# Designing a nanobody against a carph-isopro domain protein

The target, from the carph-isopro domain-containing protein of Phenylobacterium: MTTVRQIISRCGGNRVVAEWLGLDRSAVQRWGIGNRVPAKHWAALIQEAGKRGVVVTVDELLPPGVPLKPAKPSSPSKQEAA

The starting nanobody, numbered sequentially along its chain: EVQLVESGGGLVRAGGSLRLSCAASLRAFSFSRAVFGWFRQDPGKEREFVAAIEVRFGITSYPDSVKGRFTISKDNARNAVYLQMNNLKPEDTAVYYCAVGRGFSWKAEGWDYWGQGTQVTVSS

All structures and outcomes here are computed predictions, untested by experiment.

## Step 1. What does E54L/T60S do?

The pair is predicted to be deleterious, so the starting design is kept. In the binder's CDR2, E54 rests against target V58, whereas L54 meets target I46. S60 keeps the hydrogen bond that T60 makes to target Q47, as expected for a bond from the backbone. The binder shifts and its R56 loses a salt bridge to target D59, which may explain the setback.

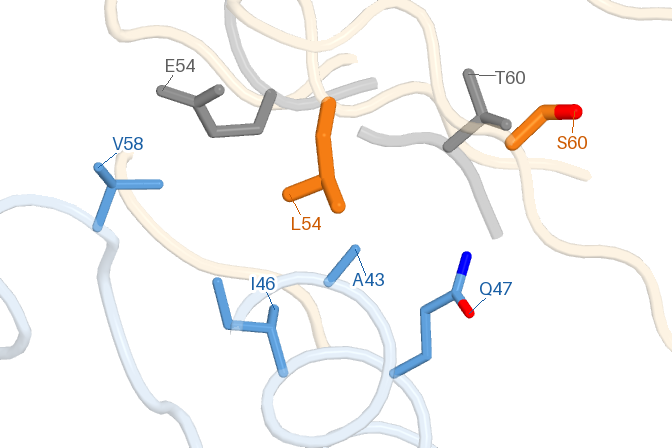
E54L/T60S near target A43, I46, Q47 and V58, with old side chains gray, new ones orange and target residues blue. Each close-up shows one of several predicted models, with close polar atoms joined by dashes; some don't hold up in repeat predictions, and the text doesn't count them.

## Step 2. How does S61K/S105N fare?

It is predicted to be strongly deleterious and is dropped. Binder S61 in CDR2 only grazes target Q47, and S105 in CDR3 lies lightly against target G50, G53 and V55. With both enlarged, the binder has no reliable placement. Light contact may mean that there is little room to spare.

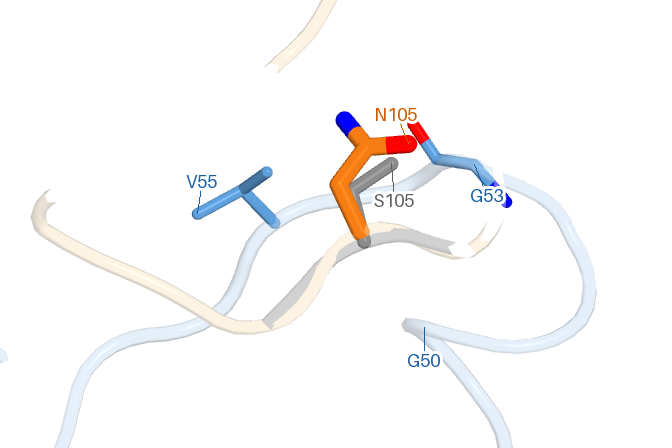
S105N, overlaid on the earlier pose, beside target G50, G53 and V55.

## Step 3. What happens with G103V/K107P?

The prediction is strongly deleterious, and neither CDR3 replacement is kept. Binder G103 skims target V55 and T57, while K107 lies against target G53. Valine and proline both restrict the backbone, so a distorted loop could be why no dependable complex emerges.

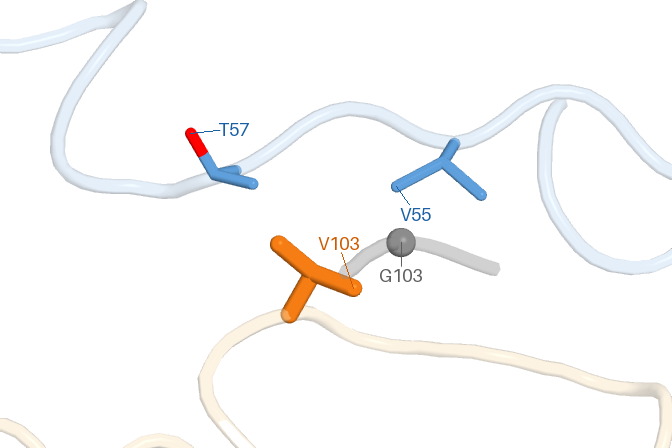
G103V beside target V55 and T57.

## Step 4. What is the effect of R56G/S61H?

This pair is predicted to be strongly deleterious and is set aside. Glycine cannot form the salt bridge from binder R56 to target D59, and histidine puts a ring where S61 brushes target Q47. The binding arrangement becomes uncertain, plausibly through the lost charge pairing, though H61 may contribute.

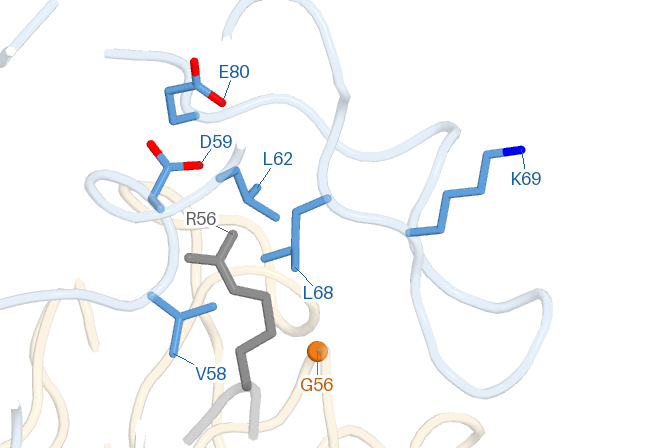
R56G with target V58, D59, L62 and L68.

## Step 5. How does the design respond to R33L/G103F?

A strongly deleterious effect is predicted, so the starting design stays. Binder R33 in CDR1 supplies the other salt bridge to target D59, which leucine cannot make. F103 adds bulk where glycine just reaches target V55 and T57. Either could explain why the binder no longer settles convincingly.

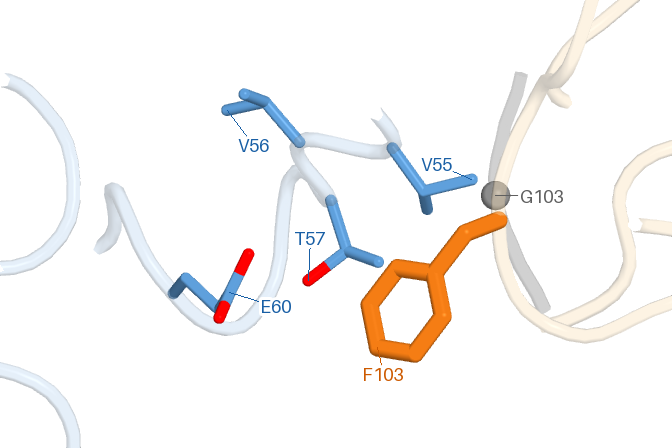
G103F, overlaid on the earlier pose, near target V55, V56, T57 and E60.

## Step 6. What comes of I59A/R102D?

The combination is predicted to be strongly deleterious and is discarded. Binder I59 in CDR2 covers A43 and Q47 on a target helix, and alanine offers much less nonpolar surface. R102D reverses a CDR3 charge at the edge of target T57, perhaps unfavorably given the acidic target D59 nearby. The modelled complex is too uncertain to show new contacts.

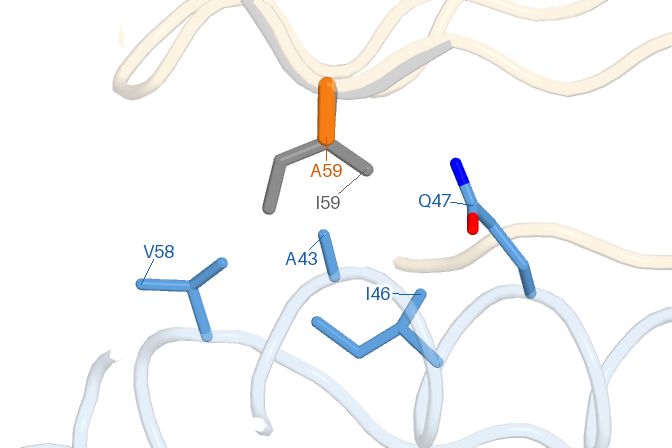
I59A, overlaid on the earlier pose, facing target A43, I46, Q47 and V58.

## Step 7. How does R33G/S105T compare?

It is predicted to be strongly deleterious and is not retained. Binder R33 again gives up its salt bridge to target D59, while threonine adds a methyl group by target G50, G53 and V55. No clear docking results. Both R33 variants fare badly, suggesting that the charge matters, but each has a second replacement.

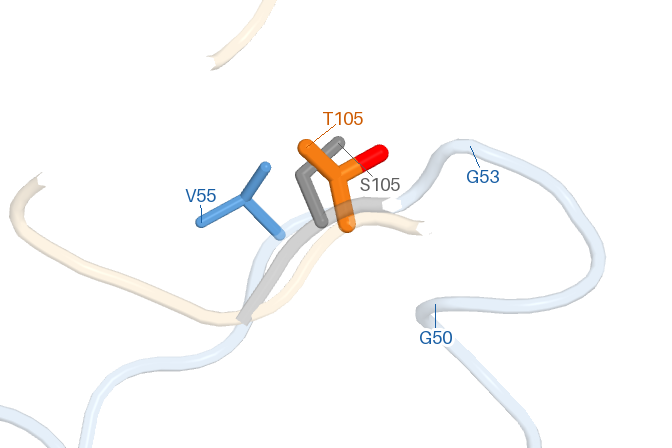
S105T next to target G50, G53 and V55.

## Step 8. What does E54Q/S105L change?

The predicted effect is strongly deleterious, leaving the starting design in place. Glutamine keeps the shape of binder E54, which touches target V58, but removes its charge. Leucine needs more space than S105 beside target G50, G53 and V55. The binder's position becomes unreliable, and crowding is one possible cause.

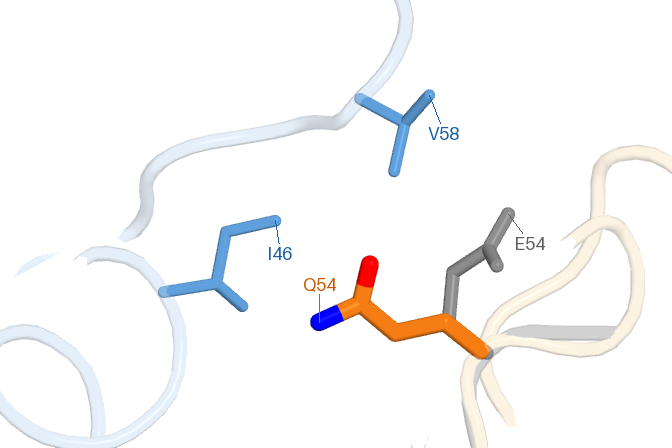
E54Q, overlaid on the earlier pose, near target I46 and V58.

## Step 9. What follows from I59T/S105F?

These replacements are predicted to be strongly deleterious and are dropped, with no well-defined complex. Threonine makes binder position 59 smaller and more polar against target A43 and Q47. Phenylalanine is far larger than S105, and target G50 and G53 suggest a close backbone surface with little space for a ring.

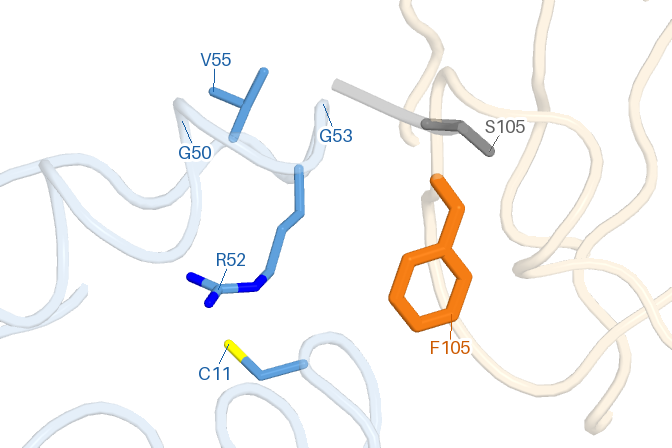
S105F among target G50, R52, G53 and V55.

## Step 10. How does F57L/T60Y perform?

It is predicted to be beneficial and becomes the best design so far. In CDR2, binder F57 contacts target V58, while L57 reaches W42 and A43 as well. Y60 exchanges the backbone hydrogen bond to target Q47 for contact with P76 and E80 near the target's C-terminus.

The binder shifts, bringing its R56 against target V58 and L68, and its I59 against target I46. The smaller, flexible leucine may fit this hydrophobic patch more closely, although the two replacements are not separated.

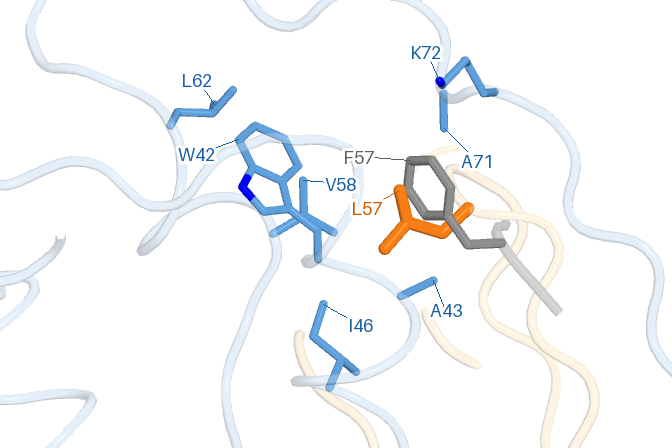
F57L with target W42, A43, I46, V58 and L62.

## Step 11. What is the result of I53Y/Y60F?

The pair is predicted to be neutral, so the step 10 design stays. Binder position 53 in CDR2 has no lasting target contact as either residue. The binder moves, and F60, lacking tyrosine's hydroxyl, only brushes target Q47 instead of resting on P76 and E80. Those C-terminal contacts therefore seem dispensable.

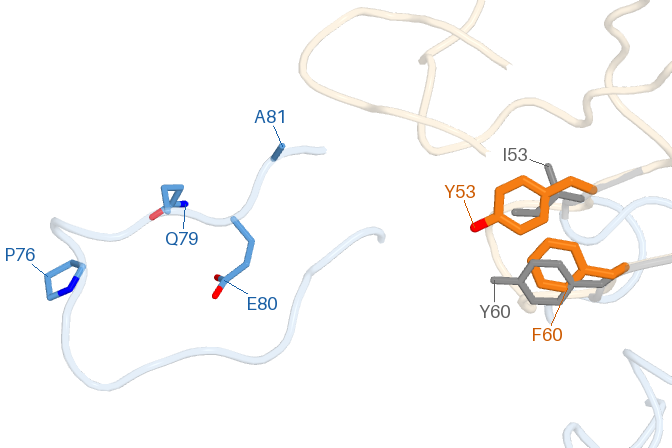
I53Y/Y60F, shown with target P76, Q79, E80 and A81.

## Step 12. Where does Y60T/G110R lead?

A beneficial effect is predicted, and both replacements are carried forward. Binder T60 leaves target P76 and E80 and restores the backbone hydrogen bond to Q47. In CDR3, G110 hardly reaches target V55, but R110 lies against it and hydrogen-bonds to the backbone of target G53.

Arginine plausibly suits this target loop because it combines a long nonpolar stem with a hydrogen-bond donor at its tip. The gain comes despite a shift that takes binder I59 off target I46. The design now differs from the start only by F57L/G110R.

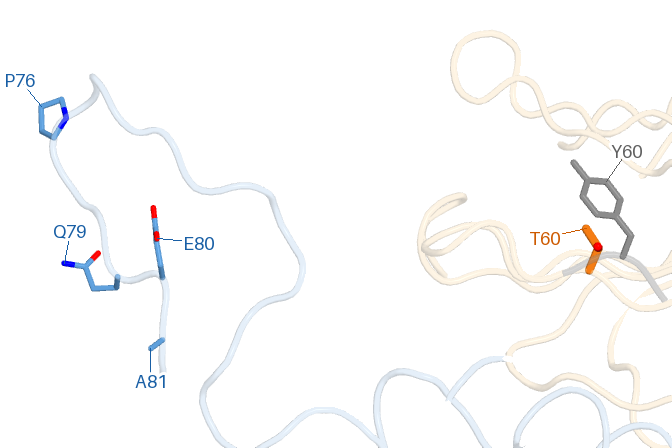
Y60T with target P76, Q79, E80 and A81.

## Step 13. What does F104L/W111Y do?

This CDR3 pair is predicted to be beneficial and joins the best design so far. Binder F104 touches target I46 and G50, whereas L104 keeps only I46. Neither W111 nor Y111 has a steady target contact. The contacts do not explain the gain, though smaller side chains might let the loop sit more comfortably.

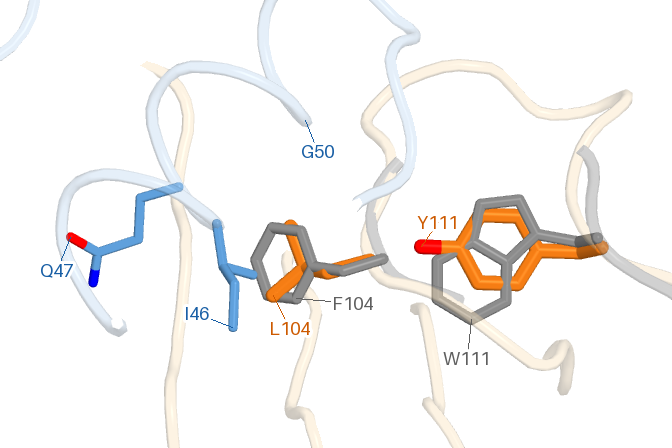
F104L/W111Y, shown with target I46, Q47 and G50.

## Step 14. How does L57V/S105D turn out?

It is predicted to be strongly deleterious, and the step 13 design stands. Valine may be too short to span target W42 and V58 as binder L57 does. D105 brings a negative charge near target G50, G53 and V55, which offer no positive partner. Either could leave the docking unresolved.

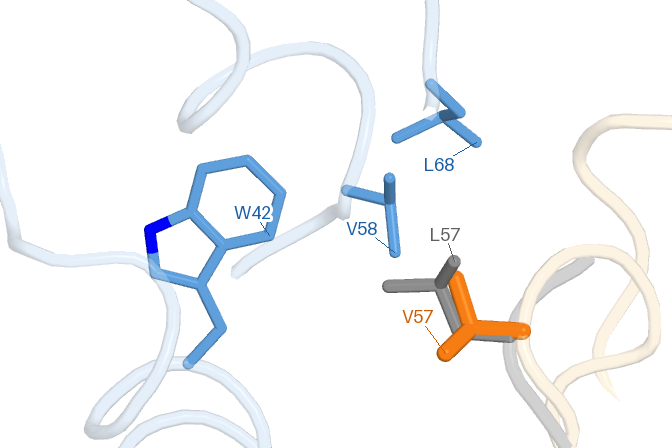
L57V, overlaid on the earlier pose, near target W42, V58 and L68.

## Step 15. What happens with E54R/I59V?

The prediction is strongly deleterious, so neither is adopted. Binder I59, which in the best design so far touches target A43, I46 and Q47, loses a carbon. R54 reverses the charge beside target V58 and could repel the binder's own R33 and R56. No trustworthy placement remains to tell these effects apart.

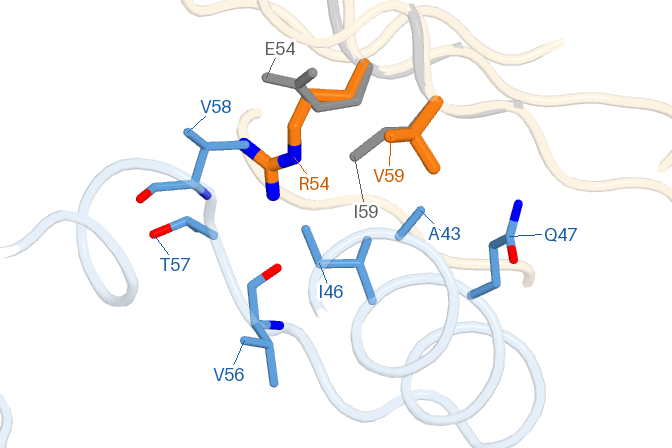
E54R/I59V, overlaid on the earlier pose, near target A43, I46, Q47 and V58.

## Step 16. What is the effect of L57F/I59F?

The pair is predicted to be strongly deleterious and is discarded, with the binder's position again uncertain. Rings replace binder L57, against target W42 and V58, and I59, against target A43, I46 and Q47. The starting design accommodates F57, so F59 or the combined bulk is the likelier cause.

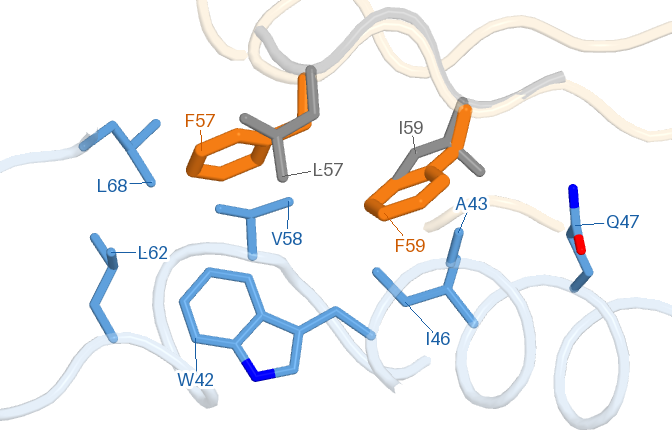
L57F/I59F, overlaid on the earlier pose, among target W42, A43, I46, Q47 and V58.

## What does this target want from a binder?

The best design overall comes from step 13 and carries F57L/F104L/G110R/W111Y. It is predicted to be far better than the start, with a confidently modelled interface.

Its sequence is: EVQLVESGGGLVRAGGSLRLSCAASLRAFSFSRAVFGWFRQDPGKEREFVAAIEVRLGITSYPDSVKGRFTISKDNARNAVYLQMNNLKPEDTAVYYCAVGRGLSWKAERYDYWGQGTQVTVSS

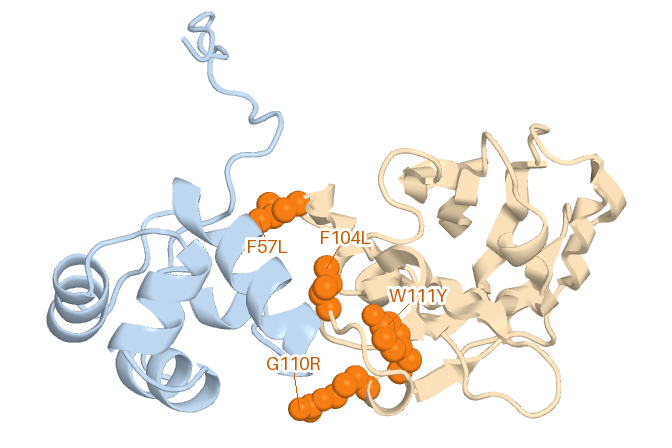
The final complex, with the target pale blue, the binder pale orange and side chains that differ from the start as orange spheres.

The predictions favor medium-sized aliphatic side chains against the target's helices: binder L57 on W42 and V58, I59 on A43, I46 and Q47, and L104 on I46. They also favor keeping binder R33 and R56 paired with target D59, and binder E54 against target V58. Binder T60 holds target Q47 through its backbone, a bond absent with the aromatic residues tried there.

Further along the target, binder W106 covers G50 and K51 and forms a backbone-to-backbone hydrogen bond with G50. The adjoining target loop appears to suit long side chains, with binder K107 on G53 and R110 reaching both V55 and the G53 backbone.

The predictions argue against removing either arginine that pairs with target D59, replacing binder E54 or I59, or enlarging binder S61, G103 or S105. Proline at binder position 107, aspartate at 102 and valine at 57 also appear only in poor variants. Every replacement is tested in a pair, so these warnings are firmest where they recur, as at binder positions 54, 59 and 105.